Q: The target is ATPase P from Limnochorda pilosa: MAEVRIGLGGMSCPSCAPTIERALGEIPGVGTASVNFTVEQATVRFDPERTETQAVVHVVEEMGYTARRARAWLKLGGMSGASCAQTPPRG

The starting binder is a nanobody, numbered sequentially along its chain: DVQLVESGGGLVQPGGSLRLSCAASGRSVSLTPFGWFRQAPGKEREFVVAINYEGKTEDAVSLEGRFTISRDNAKNTVYLQINSLRPEDTAVYYCASSLSVLLRNYDDEGEFDYWGQGTLVTVSS

Structure prediction before any mutation:
């Protein structure tokens, strides 16, 4: 099983969370989907032989929300040191 | 529960066109790959065309681009457009879908878990 976190934009109220959870749970290969309104994030556990992160993004965007891939949203690697790595000492 | 029901088959003349429908229930046609396969009398079932959840398609090269898959998300229906029909296109046509979102080998029957009952297309002279 794999797990991915997707940033969500366009959630205007807490009731969006269960709506998105239900839609993500309908994706074949998704075992669990949890949407947290406060942190604006979906956490999806899925079978990597049957689905992929892009399918989660696809469903979120079809519903009219924006989806940010965990890597880009969290700025992993380059992002976690981003201000250190991308700040003035390098020009 | 996923169910697939094909329709639109019938008798057509060579050179004609026909559109087959595959009505899906229990799952959105936008969430999983769909494929069309066919089986002529006495032959092995063969790949015709498939579409992934992003709309990317691949067809059997031997069919020379005469077969086009499409989908209508609002009607939850997948279509097969067959053009320039030939007598060798006579077959039972099957719609198929997967338990998986992923489609790695478009022409592999093993990628598909749900199958319709088929619709017969007969091309006569």
């Amino acid at each position: 099983m794999a797990e991915v976190r997707i940033g969500l934009g366009g959630m205007s109220c807490p009731s969006c969370a269960p709506t998105i959870e239900r839609a993500l749970g309908e994706i074949p290969g998704v075992g669990t989907a949890s949407v947290n309104f406060t942190v604006e994030q979906a956490t999806v556990r899925f079978d990597p032989e049957r689905t992929e992160t892009q399918a989660v993004v696809h469903v979120v965007e079809e519903m009219g929300y924006t989806a940010r891939r965990a890597r880009a949203w969290l700025k992993l690697g380059g992002m976690s040191g981003a201000s250190c790595a991308q700040t003035p000492p390098r020009g | 529960d996923v169910q697939l029901v094909e329709s639109g088959g019938g008798l057509v003349q060579p050179g004609g066109s026909l559109r087959l429908s595959c009505a899906a229930s229990g799952r959105s046609v936008s969430l999983t790959p769909f494929g069309w396969f066919r089986q002529a009398p006495g032959k092995e079932r063969e790949f015709v065309v498939a579409i992934n959840y992003e709309g990317k398609t691949e067809d059997a090269v031997s069919l020379e681009g005469r077969f086009t898959i499409s989908r209508d998300n609002a009607k939850n229906t997948v279509y097969l457009q067959i053009n320039s029909l030939r007598p060798e296109d006579t077959a039972v046509y099957y719609c198929a879908s997967s338990l998986s979102v992923l489609l790695r080998n478009y022409d592999d029957e093993g990628e598909f878990d749900y199958w319709g009952q088929g619709t017969l297309v007969t091309v006569s002279s």

A: Every structure and binding effect here is computed, a judgment from a predicted interface rather than a measurement.

Q: The binder's S100, in CDR3, rests against target R50 and hydrogen-bonds to its backbone. Should I prioritize S100A when choosing which binders to make?

A: No, deprioritize it; predicted binding falls. The variant has no reliable pose. Alanine lacks serine's hydroxyl, so losing the hydrogen bond is a plausible cause.

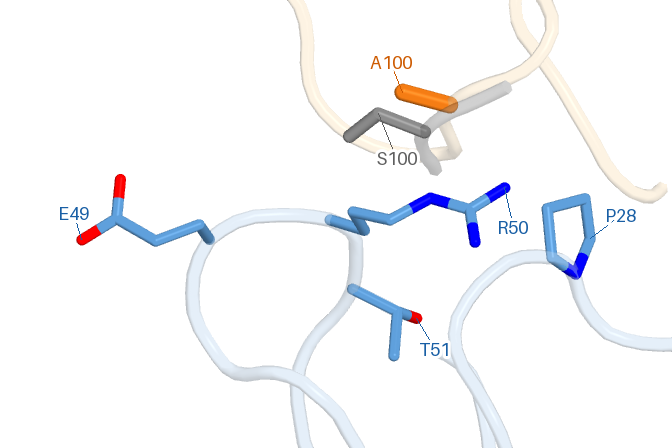
S100A near target P28, E49, R50 and T51, with the old side chain gray, the new one orange and target residues blue. The close-ups each come from a single predicted structure, whose polar contacts are dashed; some don't hold up in repeat predictions, and the text doesn't count them.

Q: Binder V101 nestles against target P28, T51 and A55, and forms a backbone-to-backbone hydrogen bond with R50. Real talk, is V101Q bad news for binding?

A: Yes, predicted binding suffers, and the binder's placement becomes uncertain. A longer, polar side chain probably suits this snug, largely nonpolar spot poorly.

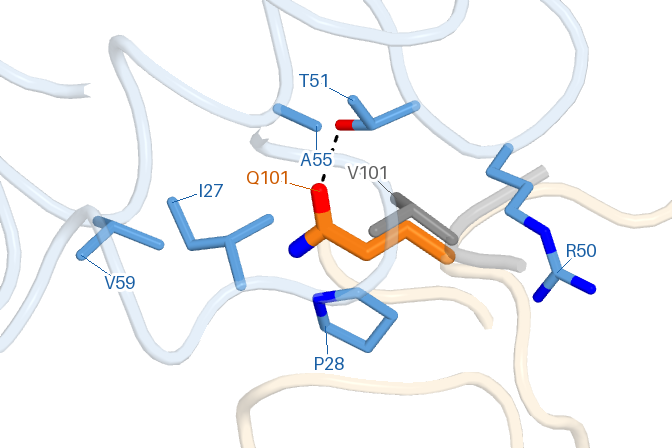
V101Q with target I27, P28, R50, T51, A55 and V59.

Q: In CDR1, binder T32 lies against target P28. True or false: T32V strengthens binding.

A: False; computed binding is essentially unchanged, so the starting design remains the reference. Valine has much the same shape and still meets P28, suggesting that the hydroxyl matters little.

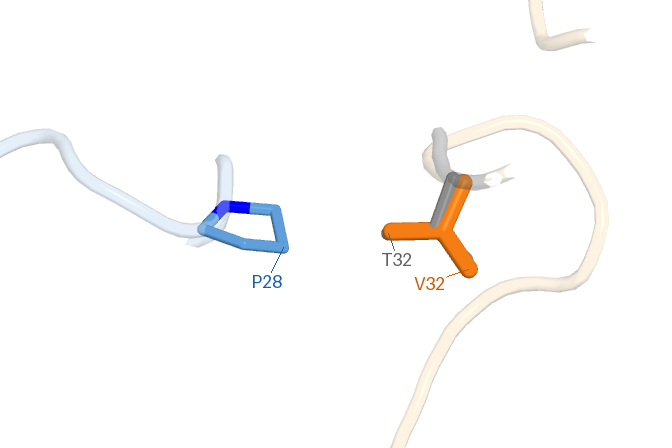
T32V beside target P28.

Q: Binder S30, also in CDR1, just grazes target H58. Does S30T bring about stronger binding than the reference has?

A: No; predicted binding roughly matches the reference, and serine stays. Threonine only brushes H58 too, so its extra methyl seems to find nothing useful.

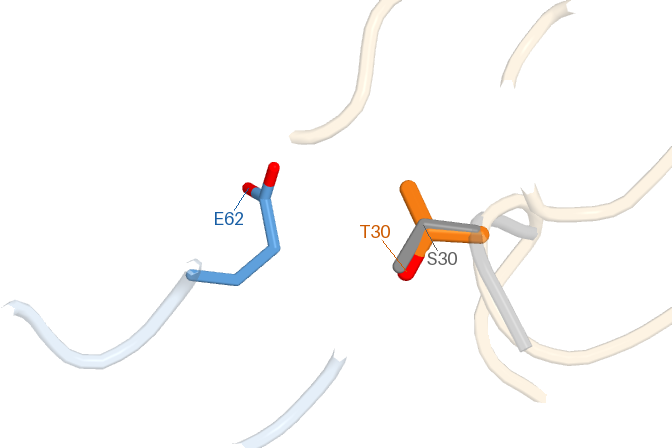
S30T with target E62.

Q: Back to the binder's V101, seated against target P28, T51 and A55. Does the binder bind better with V101Y?

A: No, worse in the prediction. No dependable pose emerges, and the ring may be too large for the space valine fills.

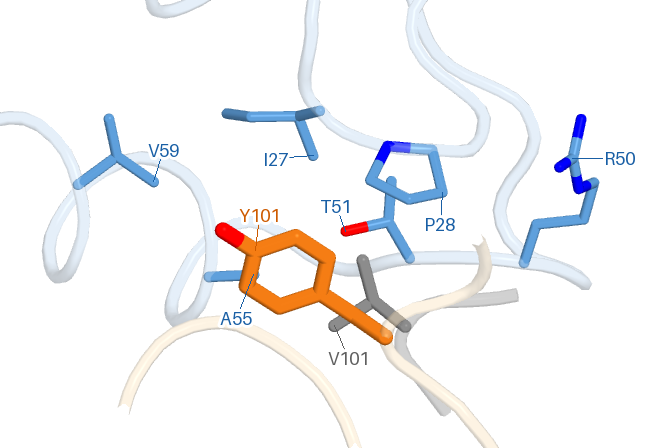
V101Y with target I27, P28, R50, T51, A55 and V59.

Q: Imagine a binder differing from the reference only by S100Y, replacing the serine that hydrogen-bonds to the backbone of target R50. How would its affinity compare?

A: Its expected affinity is lower, and its position on the target is unresolved. Tyrosine has a hydroxyl, but much farther out. Together with alanine, this suggests the site needs a short polar side chain.

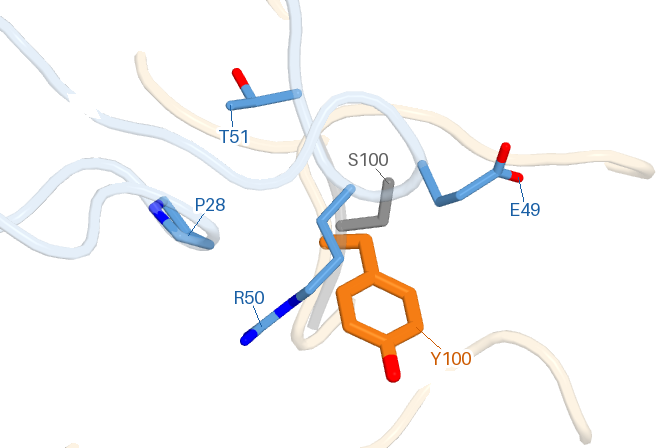
S100Y near target P28, E49, R50 and T51.

Q: Binder R27, in CDR1, leans on target P28. Should I prioritize R27Y?

A: No; predicted binding falls sharply, with no trustworthy pose. Aromatic rings often stack well on proline, so that contact alone doesn't explain the drop. Arginine's charge or flexibility may matter on this acidic surface.

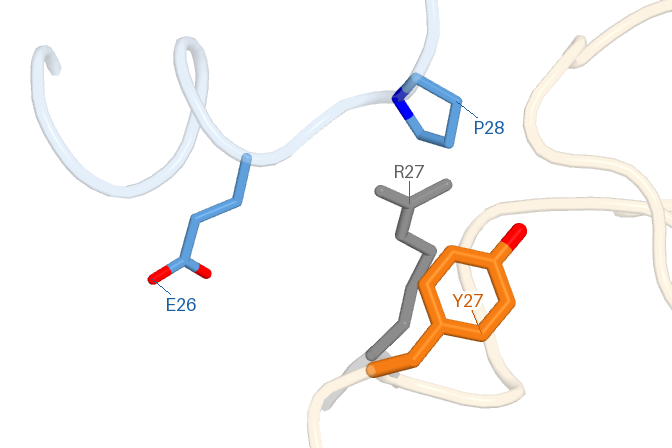
R27Y, laid onto the earlier design's pose, with target E26 and P28.

Q: In CDR2, binder Y53 lies across target E52, Q54, A55 and H58, hydrogen-bonding to E52 and the backbone of A55. Is Y53K bad news for binding?

A: Yes, modelled binding suffers badly, and the complex has no clear arrangement. Lysine could in principle pair with E52, but it probably cannot replace the broad ring and its hydroxyl.

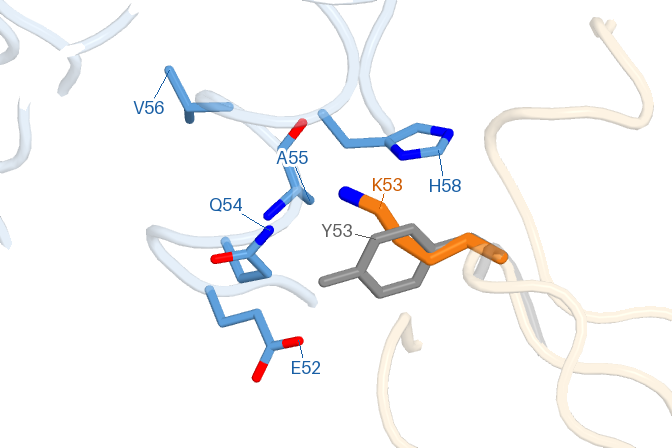
Y53K, laid onto the earlier design's pose, with target E52, Q54, A55, V56 and H58.

Q: True or false: V101F, replacing the binder valine that touches target P28, T51 and A55, strengthens binding.

A: False; predicted binding gets weaker, again without a settled pose. Phenylalanine is nonpolar, so polarity cannot be the whole story. Glutamine, tyrosine and phenylalanine all exceed valine in size, which points to limited room.

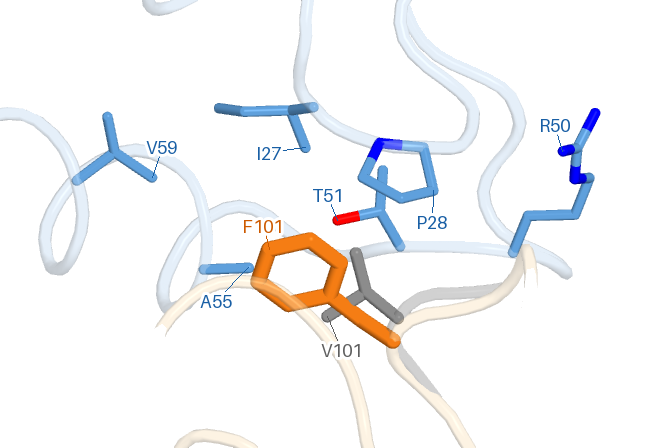
V101F with target I27, P28, R50, T51, A55 and V59.

Q: Binder Y53 supplies both packing and hydrogen bonds along the target's E52 to H58 stretch. Does Y53L bring about stronger binding than the reference has?

A: No, computed binding weakens greatly, and the docking is uncertain. Hydrophobicity alone seems insufficient. Leucine and lysine each remove both ring and hydroxyl, so neither shows which matters more.

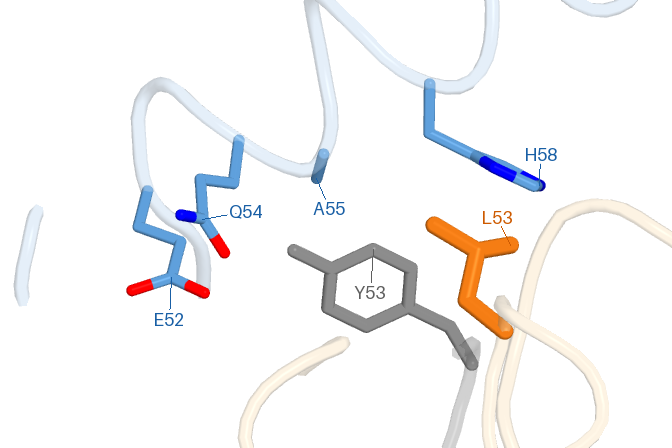
Y53L with target E52, Q54, A55 and H58.

Q: Does the binder bind better with R27W, putting tryptophan where its arginine meets target P28?

A: No, it is predicted to bind far worse, with no convincing placement. Like tyrosine, tryptophan trades a flexible, positive side chain for a rigid, neutral ring, and either difference could be responsible.

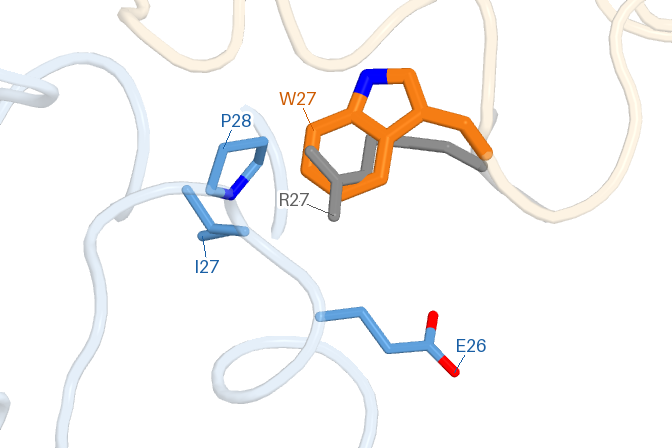
R27W, laid onto the earlier design's pose, with target E26, I27 and P28.

Q: Imagine the reference with only S30R, at the binder serine that skims target H58. How would its affinity compare?

A: Its predicted affinity is higher, and it becomes the reference. R30 forms a salt bridge with target E62. Binder L31 also gains contact with target V59, while binder T32 leaves P28. Arginine probably brings the reach and charge that serine and threonine lack.

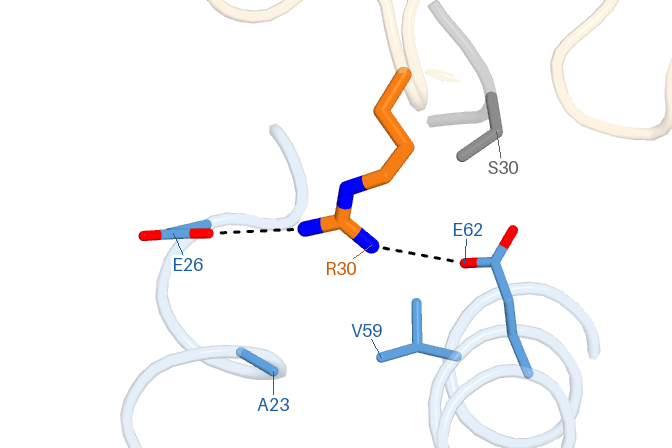
S30R with target A23, E26, V59 and E62.

Q: Next door, binder L31 now sits against target I27 and V59. Should I prioritize adding L31Y?

A: Yes, prioritize it; predicted binding rises substantially, and the design with S30R and L31Y becomes the reference. Y31 keeps the I27 and V59 contacts, extends to target E26 and E62, and hydrogen-bonds to E62. Tyrosine likely suits a nonpolar patch with an acidic rim, covering it with the ring while the hydroxyl meets the edge.

The surroundings shift too. The binder's R30 gives up its bridge to E62 and pairs with target E26, while binder S28, E54 and L102 gain contacts with target E26, H58 and E49, respectively.

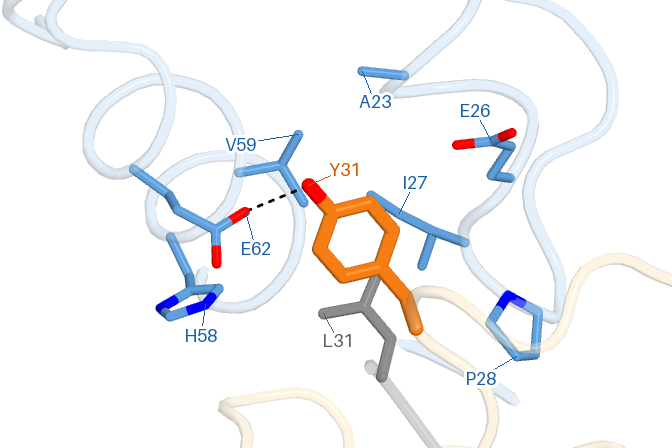
L31Y with target A23, E26, I27, P28, H58, V59 and E62.

Q: Binder P33, in CDR1, makes only glancing contact with target P28. Is P33H bad news for binding?

A: Yes, expected binding suffers heavily, so proline stays. Histidine makes no lasting target contact. Binder R30 swaps target E26 for E62, Y31 stops packing against E62, and T32 returns to P28. Proline's rigidity may hold the loop in a shape that positions these neighbors.

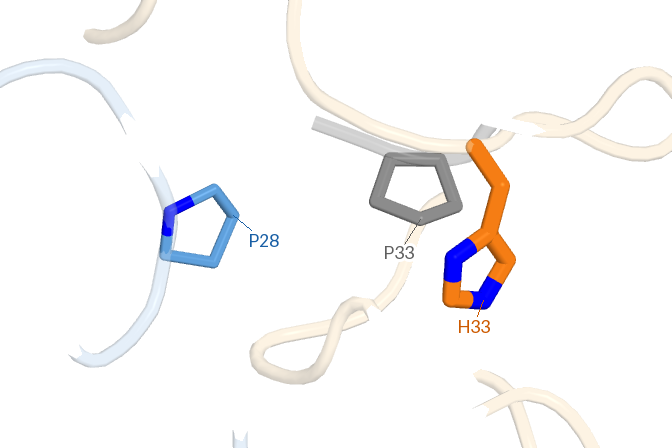
P33H beside target P28.

Q: In CDR3, binder L99 has a backbone hydrogen bond with target R50. True or false: L99R strengthens binding.

A: False; predicted binding gets much weaker, and leucine is kept. The hydrogen bond survives, and binder R27 and Y53 regain contacts with target P28 and the A55 backbone. However, binder S28 and R30 lose target E26, and Y31 loses I27. A positive charge near R50 may be repelled, shifting the binder and loosening CDR1.

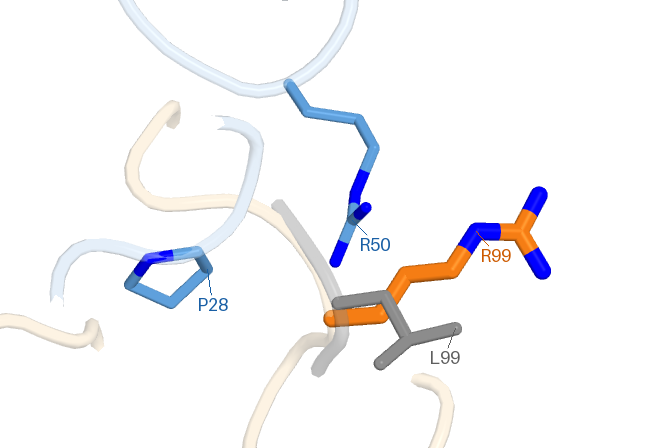
L99R with target P28 and R50.

Q: Binder L103, further along CDR3, has no persistent contact with the target. Does L103I bring about stronger binding than the reference has?

A: Yes, stronger binding is predicted, and the mutation is kept. Isoleucine doesn't engage the target either, so contacts don't explain the gain. An effect on loop shape is possible.

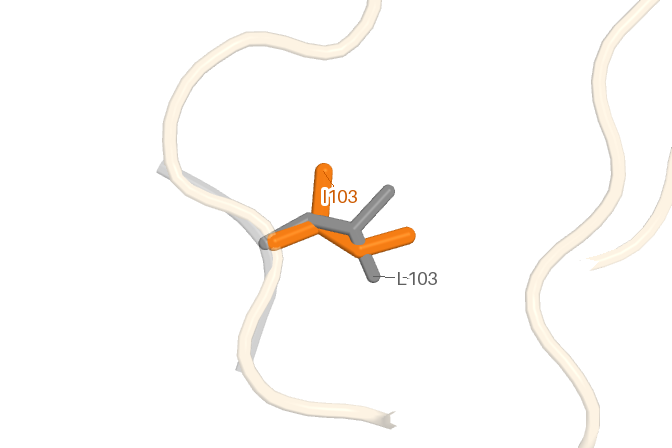
L103I, with no target residue close enough to be drawn.

Q: Which design comes out best overall?

A: The one carrying S30R, L31Y and L103I, which has a confidently modelled interface and far better predicted binding than the start: DVQLVESGGGLVQPGGSLRLSCAASGRSVRYTPFGWFRQAPGKEREFVVAINYEGKTEDAVSLEGRFTISRDNAKNTVYLQINSLRPEDTAVYYCASSLSVLIRNYDDEGEFDYWGQGTLVTVSS

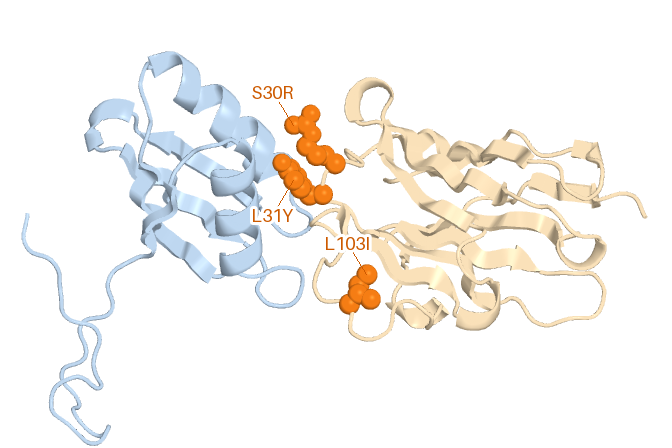
The whole final complex, with the target pale blue, the binder pale orange and side chains that differ from the start as orange spheres.

Q: What does this target want from a binder?

A: The predictions favor a CDR1 that covers the target's nonpolar I27 and V59 and engages the flanking E26 and E62. That means tyrosine at binder position 31, for packing and a hydrogen bond, and a long, positive side chain at 30, where arginine finally pairs with E26. Binder position 32 accepts threonine or valine against target P28, at least in the starting design.

In CDR2, they favor binder Y53, which ends up against target A55 and H58, with binder E54 also touching H58.

In CDR3, they favor a close fit along the target's E49 to E52 loop. The binder's small, polar S100 and compact V101 hydrogen-bond to the backbone of target R50, while its nonpolar L99 and L102 lie against that loop. Isoleucine is preferred at binder position 103, for reasons that remain unclear.

On the binder, the predictions argue against larger residues at 101, alanine or tyrosine at 100, lysine or leucine at 53, and arginine at 99. They also disfavor aromatics at 27 and histidine in place of P33, so even a residue with little target contact can be costly to change.